A binder for the DUF6431 domain-containing protein of Carboxydothermus pertinax faced a problem of mixed chemistry. The site offered aromatic and aliphatic side chains to shield from water, but among them lay polar groups that are costly to bury without a partner.

The target sequence was: MIFYDFGLSVREYARRGKKNDFPEVDICPHCKGHIRLLRHGFYFRYAITNNNDFSIPICRLRCPSCGKTVSIIPSFLLPYFQHSVATILIKL

The starting minibinder, 86 residues forming a long leading loop and three helices, was: GPPQPPPPDDDPGLDAIMSPAMRRSMIALLKELVREARAARRRGRRALRRALRRAKRRLIRFFRRNGGYVEMGRQTYLLLRRKFMN

Predicted structure:
Amino acid sequence: MIFYDFGLSVREYARRGKKNDFPEVDICPHCKGHIRLLRHGFYFRYAITNNNDFSIPICRLRCPSCGKTVSIIPSFLLPYFQHSVATILIKL
Amino acid sequence: GPPQPPPPDDDPGLDAIMSPAMRRSMIALLKELVREARAARRRGRRALRRALRRAKRRLIRFFRRNGGYVEMGRQTYLLLRRKFMN
Repeated sequence: MIFYDFGLSVREYARRGKKNDFPEVDICPHCKGHIRLLRHGFYFRYAITNNNDFSIPICRLRCPSCGKTVSIIPSFLLPYFQHSVATILIKL
Repeated sequence: GPPQPPPPDDDPGLDAIMSPAMRRSMIALLKELVREARAARRRGRRALRRALRRAKRRLIRFFRRNGGYVEMGRQTYLLLRRKFMN
């Protein structure tokens, strides 16, 4: 997966949906090959906030050299990842 | 491992980025790291710092091997460190 800063709020990213300006990726993070990764569709996730849940598209790319897929993850999701880990650590 | 196909819309938040198998493995690793850090804390502050440095390396390696993302490993380490350091 690649974290990317779209410079948008969760709400604005959700509003633009598949029309967001997704980055071009020229290096495969798996095989380290210098190759343009190809669009490989989208899947949807809920971004859960304190006030609202948003359905957001996650763009997938595929390396034509090694066949591995890569998701472009909006960087605004990092706080939600941190919350999930913190919740686990409370129980430990 | 390979990326998961689109999961159901009822997946909670960022947990939908990790497969169930990856999440289980992360939890197992965190349990081990907490146990080791508690044991090291009983021996003293220097022992705790060494255990947390080892934990950082293991978390970074885990996320590198499971999606190639060092930053998730760093973020997980910072939360683990906060549990043991004010």

All structures and outcomes here were computed, so they express predicted interface quality without support from experiment.

The first design combined R64Y in helix 2 with Y69Q in the following loop. R64 had no stable partner, while Y69 lay against target M1 and I2. The pair scored above the start and became the working design. The binder shifted, Y64 found no lasting contact, and Q69 only grazed target M1, so the contacts left the gain unexplained.

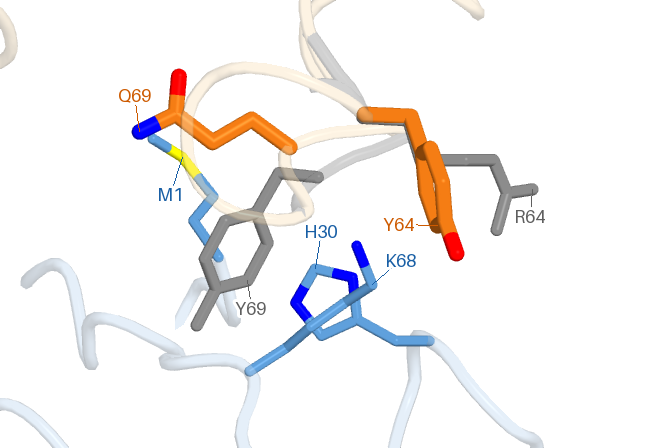
R64Y and Y69Q near target M1, H30 and K68, with old side chains gray, new ones orange and target residues blue. In every panel, a dashed line is a polar contact in that particular model; the text counts only contacts that most of the models share.

Q69D put a charge where glutamine had brushed target M1. Predicted affinity was about the same, and Q69 stayed. In a shifted pose, D69 met target F3, while binder I17 exchanged target F81 for I73, perhaps an even trade.

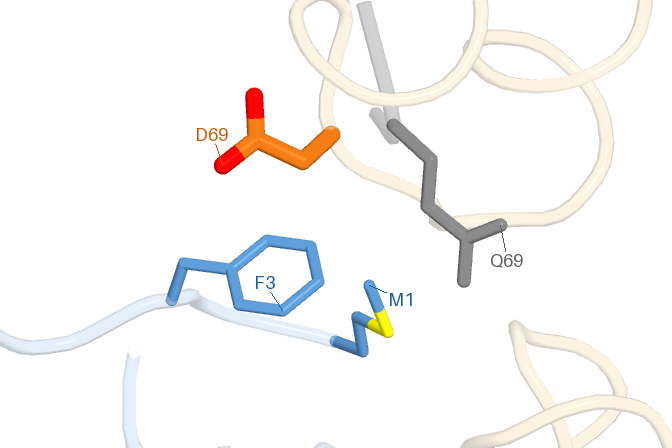
Q69D beside target M1 and F3.

Y64R restored the original arginine at a position without a steady partner. This design scored level with the working design, which kept Y64. Arginine also stayed free, although the binder moved and Q69 hydrogen-bonded to the backbone of target M1. The reversal pointed to Y69Q as the source of the earlier gain.

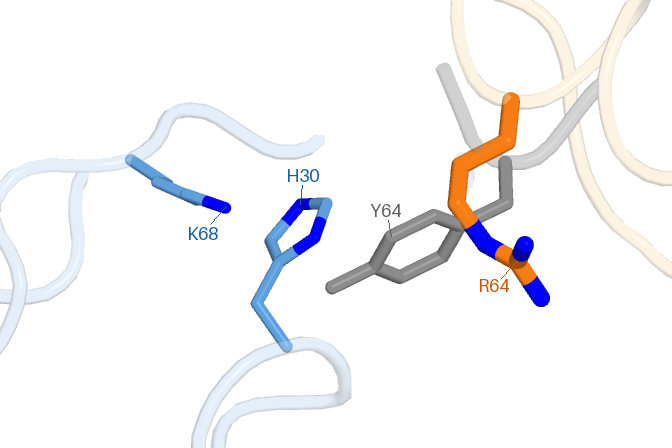
Y64R with target H30 and K68.

The next design carried L14W, A16M, R38W and Q75Y. In the leading loop, L14 had rested on target F81 and S84, and A16 had skimmed target R45, I58 and L77. R38 in helix 1 had hydrogen-bonded to the target's L92 backbone, and Q75 in helix 3 to target Q82. Predicted affinity was lower, and the set was dropped. M16 reached target Y46, A47 and L77, and Y75 met target L78, but neither tryptophan held a contact. Losing the leucine's packing and the hydrogen bonds probably outweighed these additions.

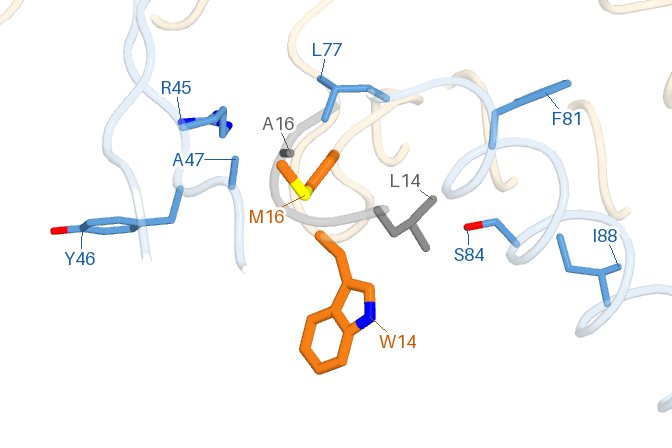
A16M and L14W among target R45, Y46, A47, L77, F81 and S84.

Q4E, D11P, Y64R and Q75E came together. Q4 and Y64 had no regular partners, loop residue D11 had touched and hydrogen-bonded to target S84, and Q75 had bonded to target Q82. The result scored far below the working design and was discarded. No reliable pose emerged, leaving no contacts to interpret. Since Y64R alone had been tolerated, plausible causes included proline constraining the loop or the added glutamates.

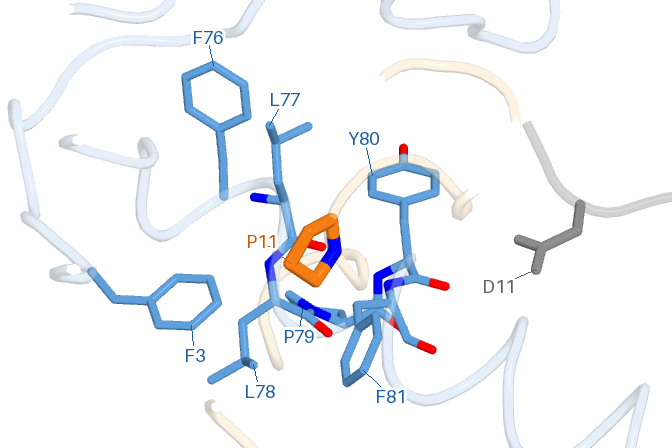
D11P, overlaid on the earlier pose, near target F3, L77, Y80 and F81.

G67L added a side chain to a loop glycine whose backbone hydrogen-bonded to that of target M1. Predicted affinity hardly moved, so glycine remained. The bond survived a change of pose, L67 leaned on target M1, and binder P12 reached target A47. Extra nonpolar contact here apparently offered little.

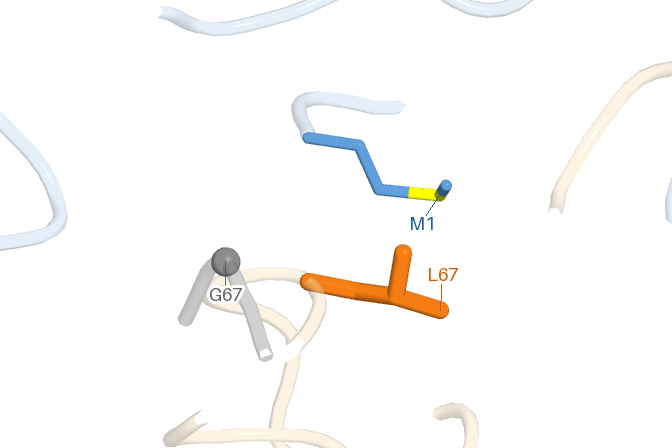
G67L next to target M1.

Y64A removed a helix 2 ring that had no persistent contact. The design scored on a par with the working design and was not adopted. Alanine made no steady contact either, and its equivalence to tyrosine and arginine suggested that this side chain mattered little.

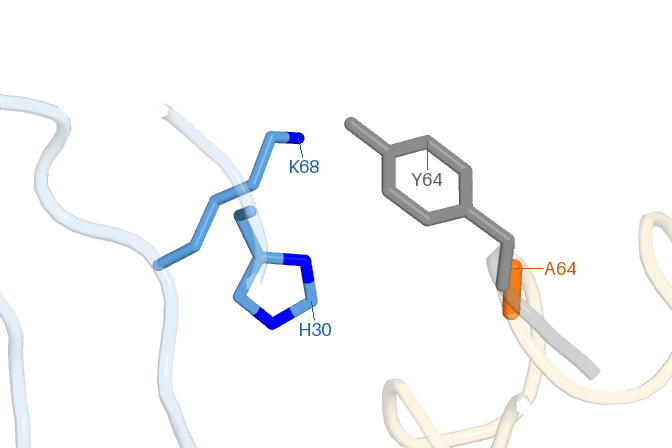
Y64A with target H30 and K68.

In the leading loop, P12L replaced a proline that sat against target I48. Predicted affinity was essentially unchanged, and proline stayed. The binder repositioned, with leucine spanning target Y46, A47 and I48. The wider coverage may have been offset by a more flexible loop.

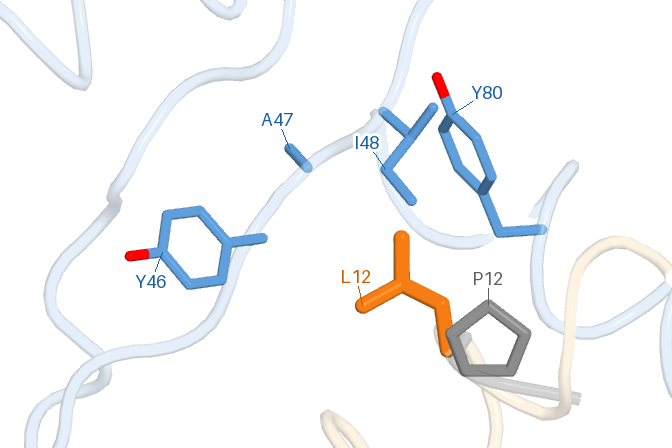
P12L beside target Y46, A47, I48 and Y80.

P12W exchanged the same proline, with its contact to target I48, for a large aromatic ring. It scored about even with the working design and was set aside. In an altered pose, tryptophan still touched only target I48, suggesting that bulk alone bought nothing here.

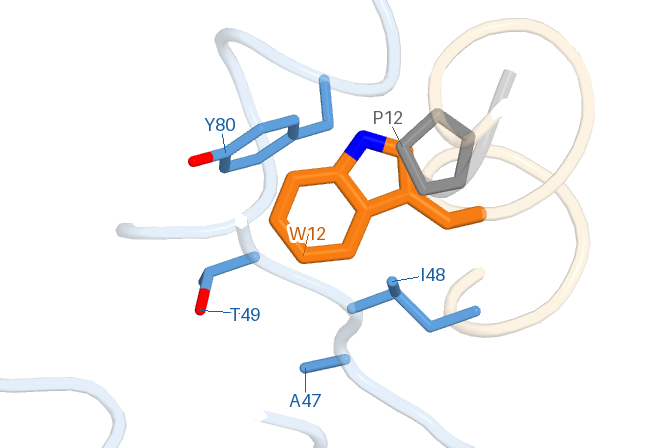
P12W near target A47, I48, T49 and Y80.

K83Q removed the charge from a helix 3 residue that hydrogen-bonded to the backbone of target L89. Predicted affinity held steady, and K83 was retained. Glutamine kept the bond and also lay against that leucine, while binder V34 lost target L92. A neutral donor seemed to serve as well as a charged one.

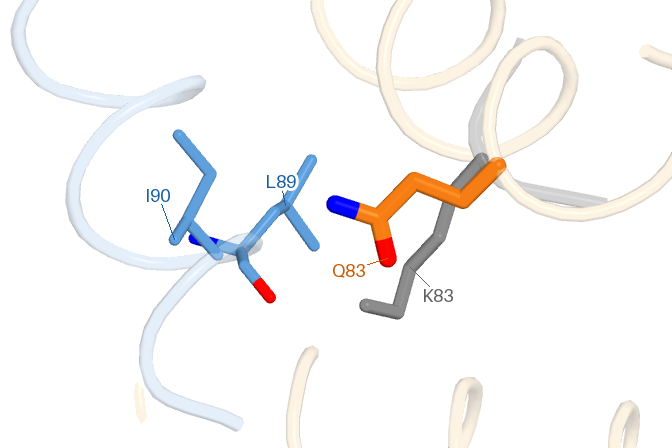
K83Q beside target L89 and I90.

R82W changed the neighbouring binder residue, which had no lasting hold on the target. The design scored much the same and was not carried forward. Although the pose moved, tryptophan found no partner, probably because this position lay outside the interface.

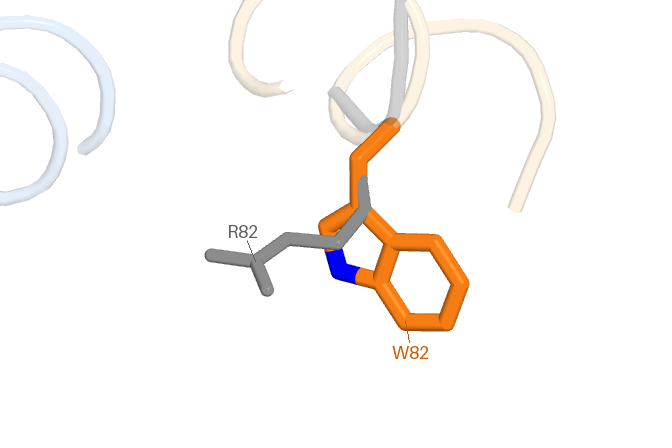
R82W, with no target residue close enough to draw.

T76V swapped a hydroxyl for a methyl group in helix 3, where threonine touched target V85. Predicted affinity was higher, and V76 entered the working design. Valine contacted both F81 and V85 of the target, and binder A16 gained a backbone hydrogen bond with target Y43. A fully nonpolar side chain of nearly the same shape likely suited this patch because it avoided the cost of stripping water from a hydroxyl.

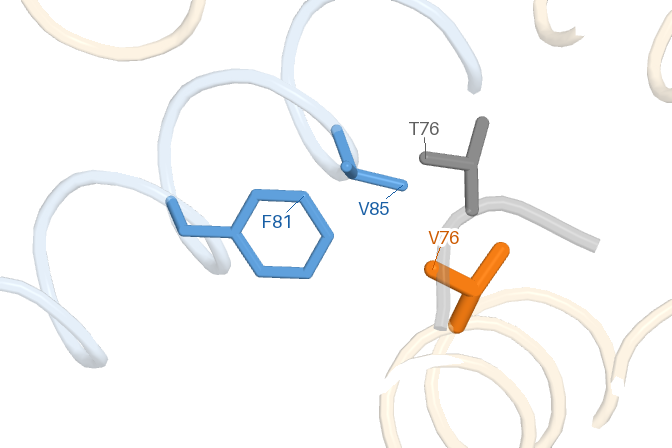
T76V against target F81 and V85.

Another design joined P12Y, I17E, K31R and G68W. By then P12 had no stable contact, and I17, further along the loop, lay on target M1, F3 and F81. K31 in helix 1 touched target L92, and loop residue G68 grazed target M1. The combination scored above the working design and replaced it.

Y12 met target I48 and Y80 and made a backbone hydrogen bond with target S84. E17 kept only target M1, R31 stayed on target L92, and W68 covered target M1 and F81. Binder A16 moved from target R45 to Y43, and binder M18 and M22 left target M1. Tryptophan may have taken over nonpolar surface vacated by isoleucine, though no single substitution could be credited.

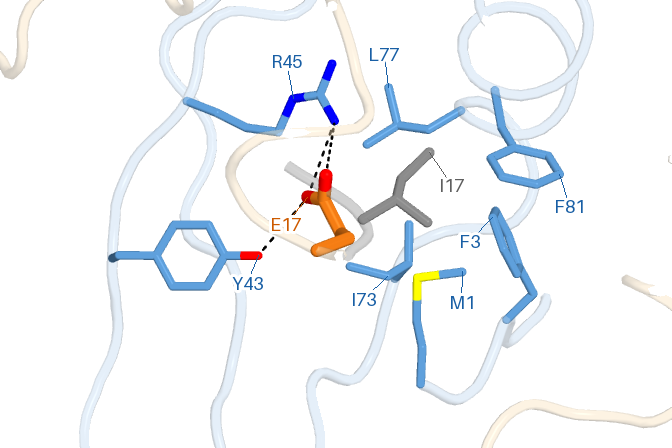
I17E among target M1, F3, Y43, R45 and F81.

E17I and W68G reversed part of that set, removing the glutamate on target M1 and the tryptophan on target M1 and F81. Predicted affinity was lower, so E17 and W68 stayed. I17 spread over target M1, F3, L77 and F81, while G68 scarcely reached target M1. The shifted binder gained contacts, including a salt bridge from its D10 to target K91, but Y12 lost target Y80 and A16 lost target Y43. E17, W68 or both therefore appeared to contribute.

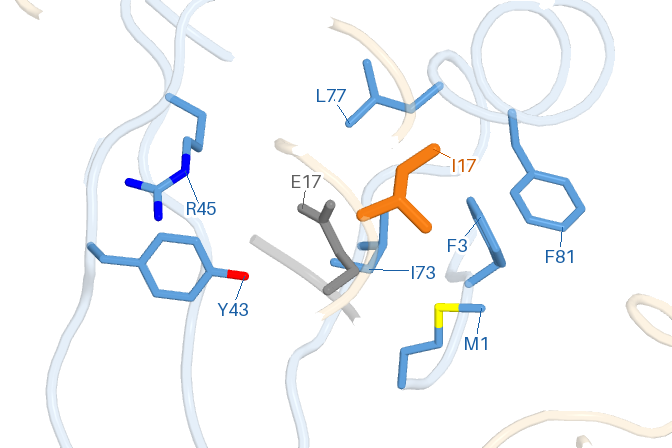
E17I among target M1, F3, L77 and F81.

M26L and L30G both altered helix 1, where M26 had brushed target I88 and L30 had rested on target L89. This design scored far below the working design and was rejected. L26 took up target L89, and G30 only skimmed target L92. Despite new contacts elsewhere, binder R38 lost its bond to the target's L92 backbone, and binder F63 and W68 both left target F81. Glycine removes packing surface and tends to destabilize helices, making it the likelier cause, although it was not tested alone.

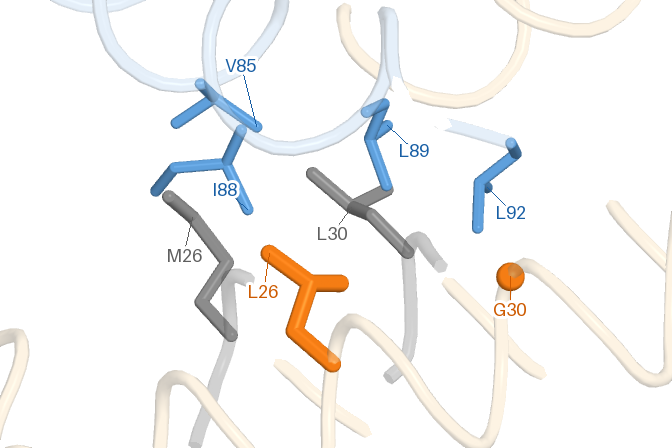
M26L and L30G opposite target V85, I88, L89 and L92.

G13S changed a leading-loop glycine in slight contact with target R45. It scored above the working design and was kept. Serine had no steady partner, but the pose shifted and binder Q69 formed a backbone-to-backbone hydrogen bond with target M1. The benefit may have been indirect, through a less flexible loop.

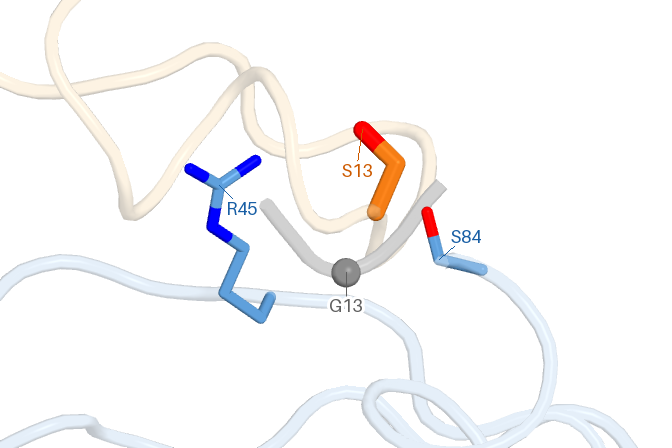
G13S near target R45 and S84.

V70A trimmed a helix 3 residue that had no consistent contact with the target. Predicted affinity was higher, and the substitution was adopted. Alanine also stayed off the target, but binder W68 gained target F3. Alanine favors helices more than branched valine does, which may have helped settle the adjacent loop.

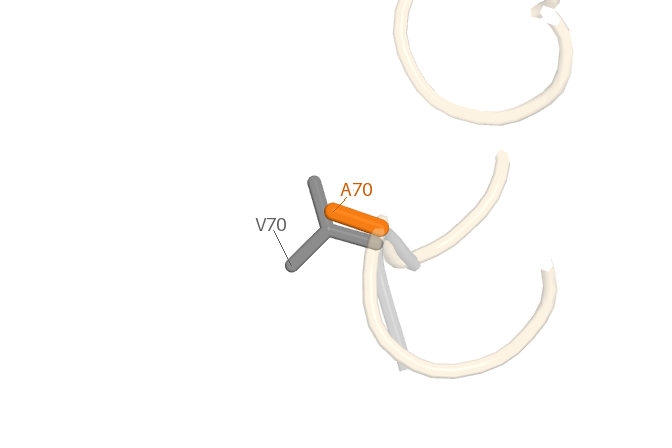
V70A, with no target residue within drawing range.

This design was the best overall and scored far above the start. It carried P12Y, G13S, I17E, K31R, R64Y, G68W, Y69Q, V70A and T76V.

Its sequence was: GPPQPPPPDDDYSLDAEMSPAMRRSMIALLRELVREARAARRRGRRALRRALRRAKRRLIRFFYRNGWQAEMGRQVYLLLRRKFMN

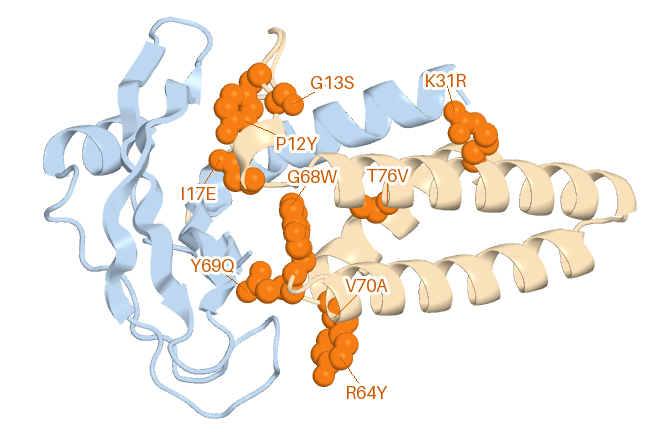
The final complex, with the target pale blue, the binder pale orange and side chains that differ from the start as orange spheres.

The predictions favored nonpolar cover for target F81, supplied by binder L14, F63, W68, M72 and V76, with valine preferred to threonine at 76. Aliphatic I27, L30, V34 and L79 extended that cover along target V85, I88, L89 and L92. Around it, the favored design placed hydrogen-bonding side chains at binder positions 38, 75 and 83, and paired the backbones of G67 and Q69 with target M1. In the final model, aromatic Y12 lay on target R45 and Y80, while acidic E17 hydrogen-bonded to target Y43 and formed a salt bridge with target R45.

The predictions also preferred glutamine to tyrosine at binder position 69, along with serine at 13 and alanine at 70, neither of which held a direct contact. Added bulk alone at 12, 67 or 82 brought no benefit. The combinations to avoid were those that put glycine into helix 1 or replaced several of the binder's contact residues, such as D11, L14, R38 and Q75, with side chains of very different shape or charge.